# Fitting a helical minibinder to an Aha1-like domain

A tyrosine stands at the end of a helix on the target, offering a binder the broad face of its aromatic ring. From there the site runs back along a helical surface of threonines and hydrophobic residues, bordered by loops. The target is an Activator of Hsp90 ATPase homologue 1/2-like C-terminal domain-containing protein from the Bacteroidota/Chlorobiota group, and the binder is a 70-residue design with two helices. Every structure and outcome here is a computer prediction, not a laboratory measurement.

Target sequence: MKNWDTFTKKILINKPIEEVYRCWSTKSKIETWFLEKANFTSNNGQREPDELVQKGDKFYWKWNNWDITEKGEILEANGKDSIAFTFGSGGNVHIRLKPMSSNTEITLVQNEIPTDENSKMNIYVGCITGWTFWLTNLKAYLEYGITLHSKGLKQEDTTDLVNS

Starting binder: MTPKELLEALLELVNEFAKQVSEQIEDILDDLEDDDDDDSELTEKLLKMYDFVMRNVRNMLKQLRKRLRQ

Here is the predicted structure of the unmutated complex.
């Protein structure tokens, strides 16, 4: 019954699709709600902070709560409603946006997740929990201008999924 | 929006997050109960993850009250 290789999360945000897309596709926005550092590189050099990422861009990411970094690639970016990217050893993440009146529905799918026993906790459970938090954080940021994650100070217990 | 209204809205978001995580973990635990006892290590790790998440929820609620107190 349980498919350990994929999950889907949805969230409704009361903001226009263009604002939501920029939050997934620009260095400047990603660094507000999701990452400490997000560098994107095209064939022609490093993307500017407000420049939209494109398919084929390479990225270098650093999470807020750990000295943990990730390298990867933008697999899809159509400038409007679709972004996909590699996610370390956890497969790929696909973001689809759908306008719904004054709201935008985000559908996040992570797929191609390894299904060995260690991956069930370390990737499936970790990522579904983490994305549930980060989508909530994005909603708080976009709708209220407030982020829920820790800013530069660690609590005694830390995780890149909940506490940053 | 008043500071009180903002706090209430943000507290509701945090509580919804906690509810979703609780439901996800409960669904996983229910699926594991039907198989065998070989997954006792996974069950223990899930319960520890649940505890960790709920502690972080409590911390987030505490921090929100501090940040928005007038």
């Amino acid at each position: 019954m349980k498919n350990w290789d994929t999950f889907t999360k949805k969230i409704l945000i009361n903001k226009p699709i263009e604002e939501v897309y920029r939050c997934w596709s620009t260095k400047s926005k990603i660094e507000t709600w999701f990452l400490e550092k997000a560098n994107f590189t095209s064939n022609n050099g490093q993307r500017e902070p407000d420049e939209l990422v494109q398919k084929g861009d390479k990225f270098y990411w650093k999470w807020n709560n750990w000295d943990i970094t990730e390298k990867g690639e933008i697999l899809e970016a159509n400038g409007k409603d679709s972004i996909a990217f590699t996610f370390g050893s956890g497969g790929n993440v696909h973001i689809r946006l759908k306008p719904m009146s004054s709201n935008t529905e985000i559908t996040l799918v992570q797929n191609e997740i390894p299904t060995d026993e260690n991956s069930k906790m370390n990737i499936y459970v970790g990522c579904i929990t983490g994305w549930t938090f980060w989508l909530t954080n994005l909603k708080a940021y976009l709708e209220y201008g407030i982020t829920l994650h820790s800013k530069g100070l660690k609590q005694e217990d830390t995780t890149d999924l909940v506490n940053s | 929006m008043t500071p009180k209204e903002l706090l209430e809205a943000l507290l509701e978001l945090v509580n919804e997050f906690a509810k979703q995580v609780s439901e996800q973990i409960e669904d996983i635990l229910d699926d594991l109960e039907d198989d065998d006892d070989d997954d006792s290590e996974l069950t223990e790790k899930l319960l520890k993850m649940y505890d960790f998440v709920m502690r972080n929820v409590r911390n987030m609620l505490k921090q929100l009250r501090k940040r928005l107190r007038q």

In the starting model, the binder's first helix runs from that tyrosine, target Tyr144, past target Thr132 to target Trp4. Its second helix returns from target Met121 to target Leu148. Each step makes one change to the current lead, the best design so far, and is judged against it.

## Step 1: Gln20Leu

Binder Gln20, in the first helix, hydrogen-bonds to target Lys9 and rests against target Thr132. Leucine replaces its amide with a hydrocarbon branch.

With Gln20Leu, the binder likely ranks far below the current lead. The model cannot place the variant reliably, so its contacts are unknown. A purely hydrophobic group may sit poorly beside a charged lysine and a threonine hydroxyl. The change is dropped.

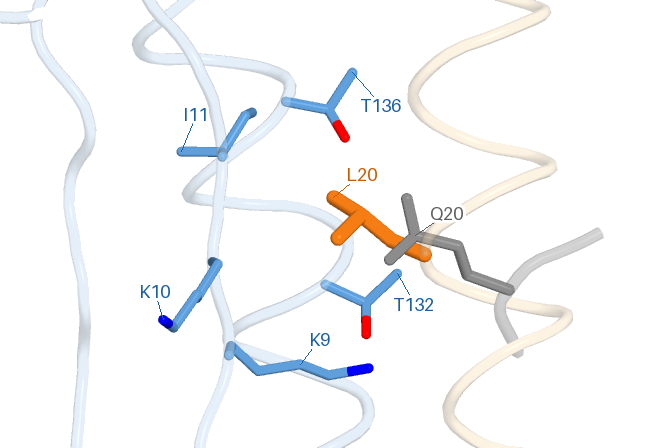
Gln20Leu near target Lys9, Lys10, Ile11, Thr132 and Thr136, with the old side chain gray, the new one orange and target residues blue. Throughout, dashed lines are the polar contacts of just the one model drawn; some don't hold up in repeat predictions, and the text doesn't count them.

## Step 2: Asp31Leu

Binder Asp31, late in the first helix, only grazes target Met1 and Lys2. Leucine removes its negative charge and adds hydrophobic surface.

Predicted binding deteriorates sharply. Leu31 lies against target Lys2, Asn3, Trp4 and Tyr124, but the binder adopts a different pose. The new contacts may come at the expense of the fit elsewhere, so Asp31 stays.

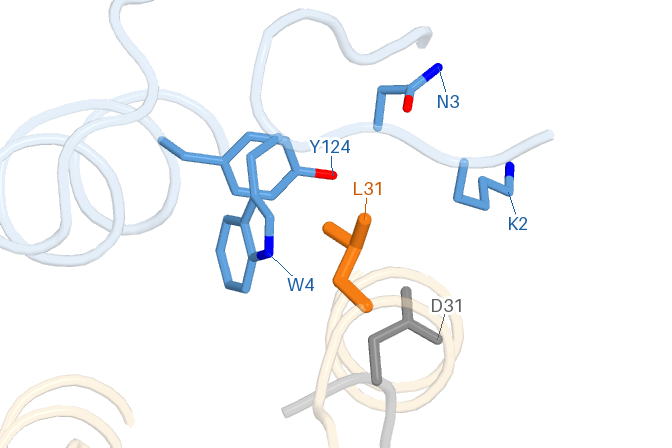
Asp31Leu with target Lys2, Asn3, Trp4 and Tyr124, the old binder laid onto the new pose.

## Step 3: Leu10Asn

Binder Leu10, early in the first helix, nestles against target Tyr144 and Ile146. Asparagine is similarly branched but polar.

The variant's predicted affinity is much lower than that of the current lead, and no dependable pose emerges. An amide pressed against a ring and an aliphatic side chain would probably give up water without finding good hydrogen-bond partners. Leu10 is kept.

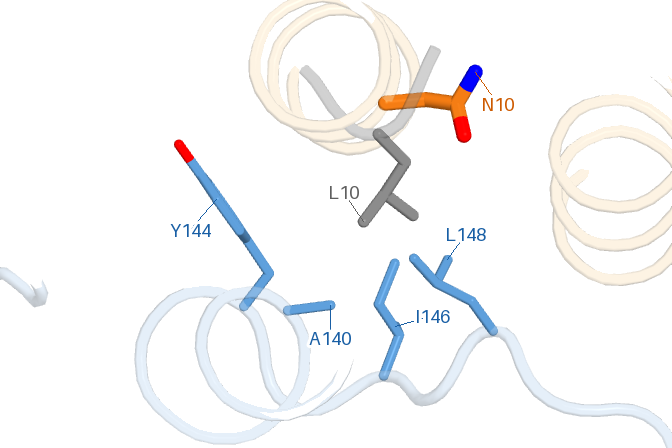
Leu10Asn beside target Ala140, Tyr144, Ile146 and Leu148.

## Step 4: Arg67Tyr

Binder Arg67, near the end of the second helix, donates a hydrogen bond to the backbone of target Thr147. Tyrosine substitutes a neutral ring for the long, charged side chain.

The modelled interaction suffers badly. Tyr67 makes no consistent contact with the target. Arginine's reach and flexibility probably let it find a backbone carbonyl that the stiffer tyrosine misses, and Arg67 remains.

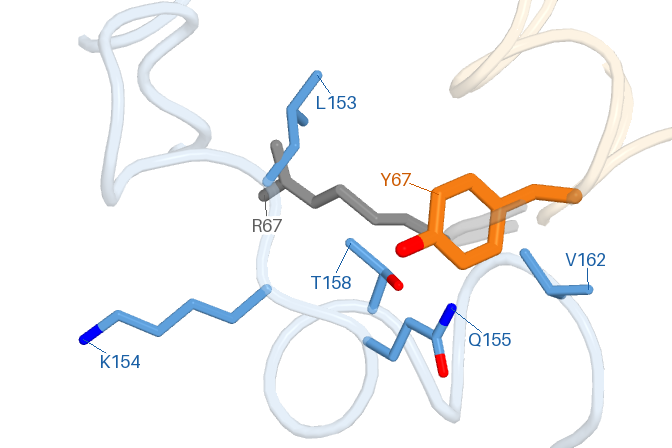
Arg67Tyr with target Leu153, Lys154, Gln155, Thr158 and Val162, the old binder laid onto the new pose.

## Step 5: Lys45Tyr

Binder Lys45, early in the second helix, leans on target Met121. Tyrosine puts a wide ring in place of its slender chain.

The Lys45Tyr variant should bind far less tightly than the current lead. Tyr45 reaches target Lys2, Trp4, Tyr124 and Val125, and the binder shifts. Binder Glu16 now meets target Ile11 and Lys139, while binder Gln20 hydrogen-bonds to the backbone of target Lys10.

However, binder Leu6 loses target Tyr144, and binder Leu10 loses both Tyr144 and Ile146. Accommodating the ring at one end of the interface appears to pull the other end apart. The change is discarded.

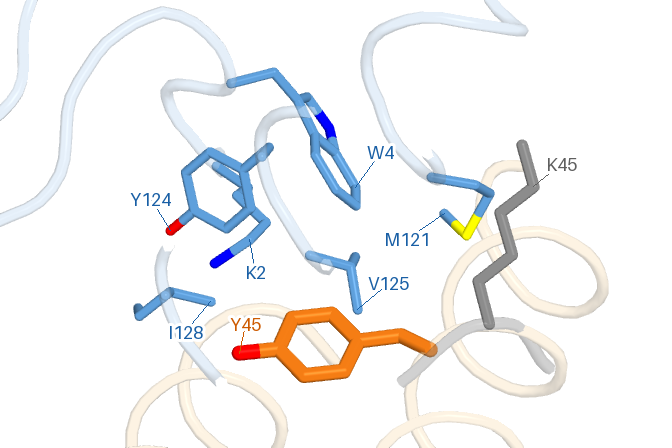
Lys45Tyr with target Lys2, Trp4, Met121, Tyr124, Val125 and Ile128, the old binder laid onto the new pose.

## Step 6: Leu64Met

Binder Leu64, in the second helix, sits against Leu148 in a target loop. Methionine is also hydrophobic, but longer and unbranched.

Predicted engagement with the target fades markedly. Met64 still touches target Leu148, although the pose shifts. The contacts alone do not explain so large a loss; leucine's compact shape may help set the position of the helix. Leu64 stays.

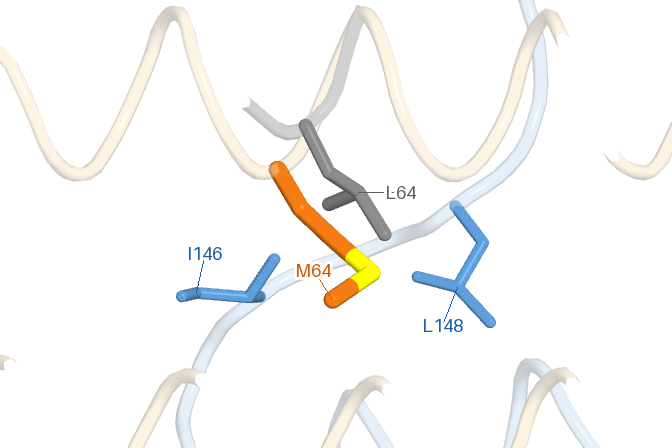
Leu64Met next to target Ile146 and Leu148.

## Step 7: Phe17Ile

Binder Phe17, midway along the first helix, covers target Thr132, Phe133 and Thr136. Isoleucine keeps the hydrophobic character in a smaller side chain that branches near the backbone.

With Phe17Ile, the binder is expected to rank well below the current lead. Its placement becomes uncertain. Isoleucine probably cannot span a patch that stretches across a full turn of the target helix, and it has no ring to set against Phe133. Phe17 is retained.

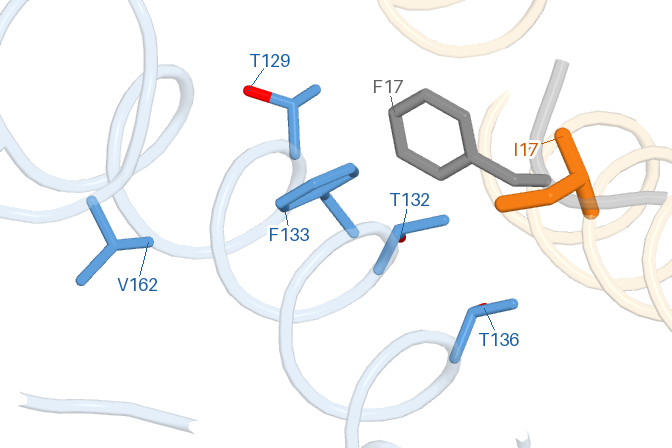
Phe17Ile among target Thr129, Thr132, Phe133, Thr136 and Val162.

## Step 8: Leu46Tyr

Binder Leu46, in the second helix, fits against target Met121 and Val125. Tyrosine adds bulk and a hydroxyl group.

Computed binding deteriorates steeply, and the model finds no convincing arrangement of the complex. This nonpolar patch may lack both room for the ring and a partner for the hydroxyl. Leu46 is kept.

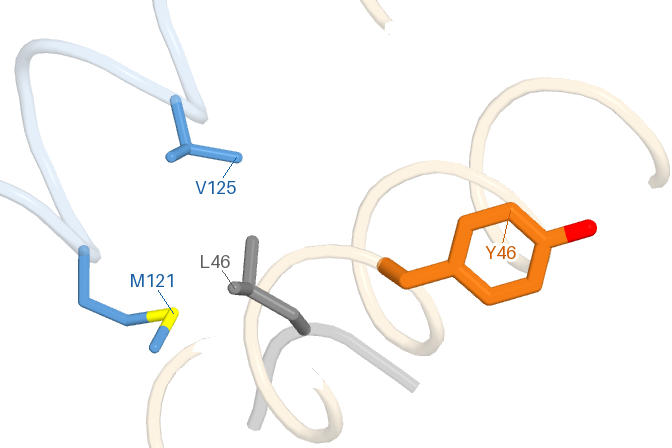
Leu46Tyr facing target Met121 and Val125.

## Step 9: Leu10Met

This change returns to binder Leu10 and its contacts with target Tyr144 and Ile146. Methionine preserves hydrophobicity while altering shape.

Predicted affinity is far lower than the current lead's, again without a trustworthy pose. Polarity therefore cannot be the whole story at this position. Asparagine roughly keeps the shape and methionine keeps the hydrophobicity, and their results suggest that the site needs both. The lead is still the starting design.

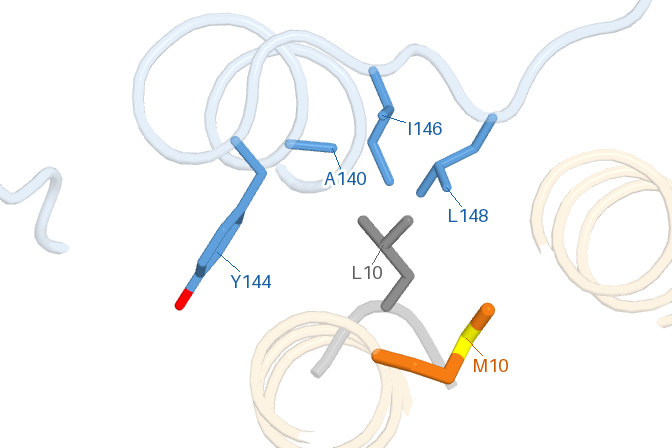
Leu10Met beside target Ala140, Tyr144, Ile146 and Leu148.

## Step 10: Gln63Arg

Binder Gln63, late in the second helix, has no lasting contact with the target. Arginine lengthens the side chain and adds a positive charge.

The predicted interaction benefits. Arg63 brushes Asp157 and Thr158 in the target's C-terminal tail. Attraction to the aspartate is a plausible reason, although such light contacts leave the explanation tentative. The Gln63Arg variant becomes the current lead.

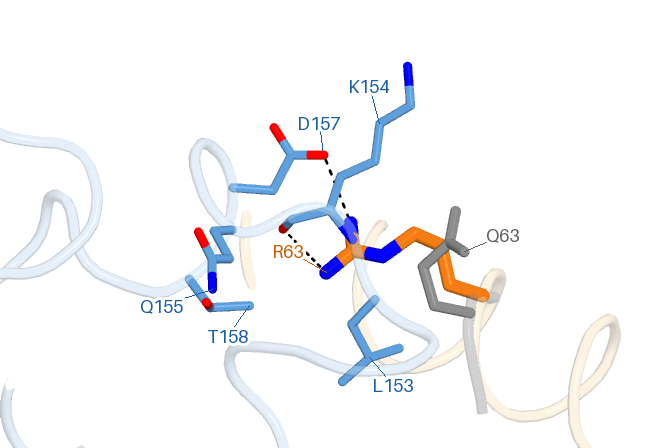
Gln63Arg near target Leu153, Lys154, Gln155, Asp157 and Thr158.

## Step 11: Lys45Ala

In the new lead, binder Lys45 still rests on target Met121. Alanine trims it to a methyl group.

The Lys45Ala variant should bind much less tightly than the current lead, and the model cannot settle on its position. Both the wider tyrosine and the shorter alanine thus fare poorly here. Lysine's narrow hydrocarbon stem may cover the methionine without crowding it, though its charge, which both changes remove, could also matter. Lys45 stays.

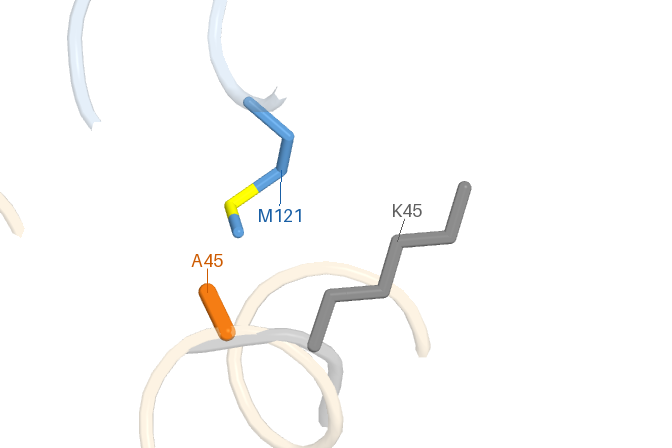
Lys45Ala with target Met121, the variant laid onto the earlier design's pose.

## Step 12: Asn59Glu

Binder Asn59, in the second helix, makes only glancing contact with target Asp157. Glutamate is longer and negatively charged.

Engagement with the target likely remains steady. Glu59 has no persistent target contact and may simply point into solvent, away from the like-charged aspartate. This position seems to contribute little, and with no predicted gain the lead keeps Asn59.

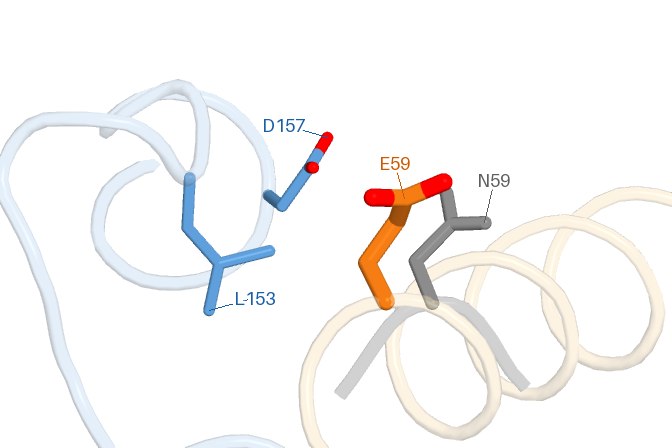
Asn59Glu near target Leu153 and Asp157.

## Step 13: Gln20Asn

Binder Gln20 retains its hydrogen bond to target Lys9 and its contact with target Thr132. Asparagine carries the same amide on a shorter stem.

With Gln20Asn, the binder likely ranks alongside the current lead. Asn20 loses the hydrogen bond and only skims Thr132, while binder Arg67 gains contact with target Ile146.

The bond to Lys9 therefore looks dispensable. Leucine's poor showing in step 1 more probably reflects its hydrophobicity, although that step used the design without Arg63. Gln20 remains in the lead.

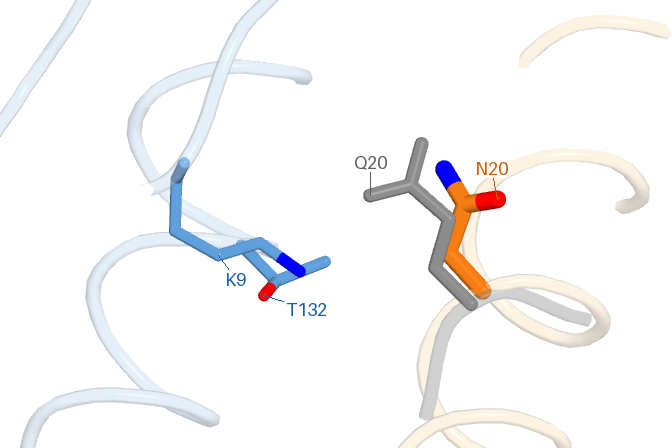
Gln20Asn with target Lys9 and Thr132.

## Step 14: Leu6Phe

Binder Leu6, near the start of the first helix, lies against target Tyr144 and Ile146 in the current lead. Phenylalanine offers a larger, aromatic surface.

Predicted binding deteriorates greatly. Phe6 touches the same residues, so the contacts do not account for the result. The rigid ring may fit less snugly than leucine, and the change is not carried forward.

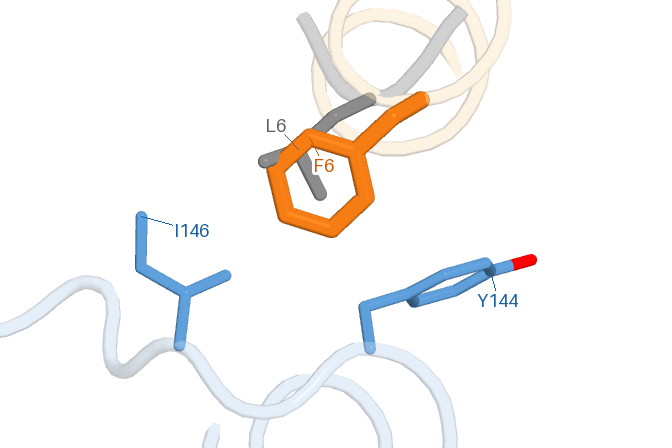
Leu6Phe against target Tyr144 and Ile146.

## Step 15: Arg63Ile

Binder Arg63 lightly touches target Asp157 and Thr158. Isoleucine is shorter, uncharged and unable to hydrogen-bond through its side chain.

The variant's expected affinity is far lower than the current lead's, and its pose is unreliable. Together with step 10, this suggests that length, positive charge and hydrogen-bond donors suit this polar stretch of the target. Arg63 is retained.

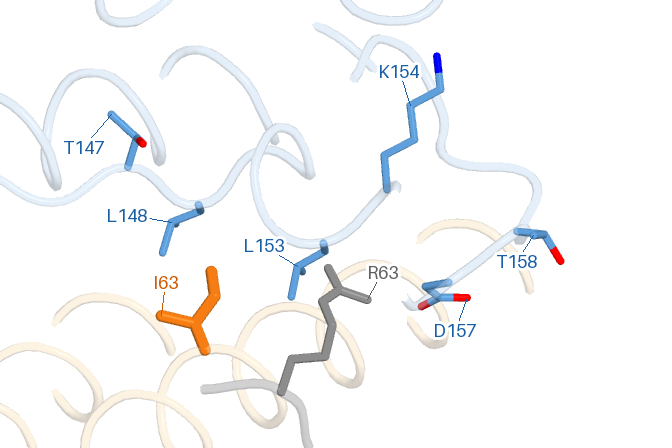
Arg63Ile near target Thr147, Leu148, Leu153, Lys154, Asp157 and Thr158.

## Step 16: Met49His

Binder Met49, in the second helix, contacts target Val125 in the current lead. Histidine introduces a compact ring with polar nitrogens.

The modelled interaction benefits. His49 lies along target Met121, Val125 and Thr129 and hydrogen-bonds to Thr129. Elsewhere, binder Gln24 gives up its hydrogen bond to target Lys9.

Histidine probably suits this boundary between nonpolar and polar surface because its face can cover hydrophobic side chains while its edge pairs with a hydroxyl. The change is carried forward.

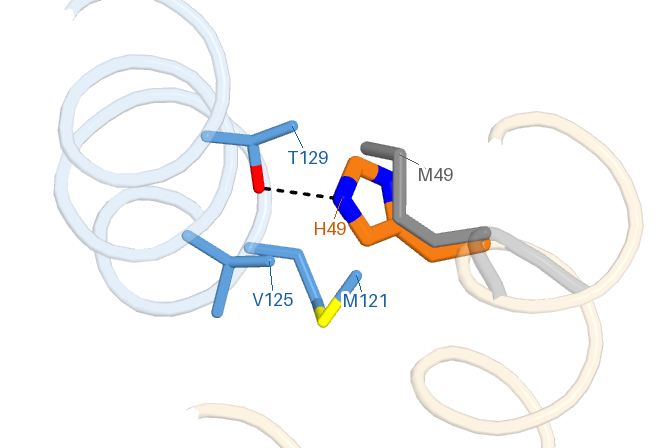
Met49His with target Met121, Val125 and Thr129.

## The resulting design

The best design combines Gln63Arg and Met49His. It is predicted to bind better than the starting binder, and its interface is modelled with confidence.

Final binder: MTPKELLEALLELVNEFAKQVSEQIEDILDDLEDDDDDDSELTEKLLKHYDFVMRNVRNMLKRLRKRLRQ

In this model, binder Arg63 hydrogen-bonds to target Ser150 and the backbone of target Leu148. These partners differ from those in step 10, so its value may not depend on Asp157. Binder Phe17, Phe52, Val53 and Asn56 gather around target Leu161. Binder Asp39 sits near the like-charged target Glu117, a possible repulsion that no step tests.

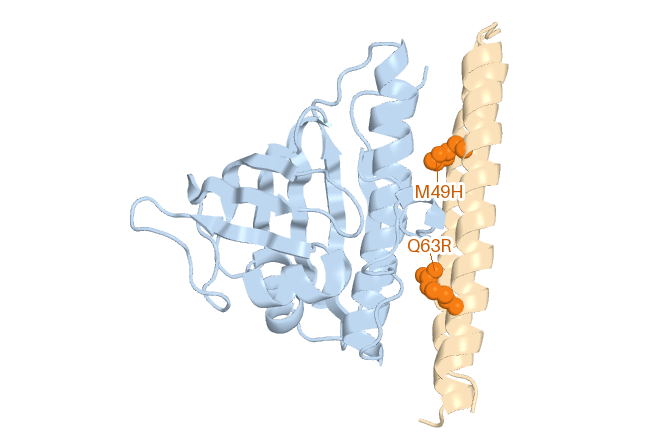
The whole final complex, with the target pale blue, the binder pale orange and the side chains that differ from the start as orange spheres.

## What this target wants from a binder

The predictions favor closely fitted hydrophobic side chains along the interface. Leucines at binder positions 6 and 10 suit the patch around target Tyr144, and phenylalanine at 17 spans target Thr132, Phe133 and Thr136. Leucines at 46 and 64 meet target Met121 and Leu148 respectively, with the slender Lys45 also covering Met121.

Where the target offers polar groups, the predictions favor side chains that can pair with them: histidine at binder position 49 beside target Thr129, and arginines at 63 and 67 facing the loop after target Tyr144. Position 20 accepts either glutamine or asparagine, and position 59 either asparagine or glutamate.

The predictions disfavor larger rings at binder positions 6, 45 and 46, smaller side chains at 17 and 45, and asparagine at 10. They also disfavor leucine at 20 or 31, isoleucine at 63 and tyrosine at 67. Even methionine is a poor stand-in for leucine at 10 and 64. In these models, a new contact is worth having when the rest of the binder can stay in place.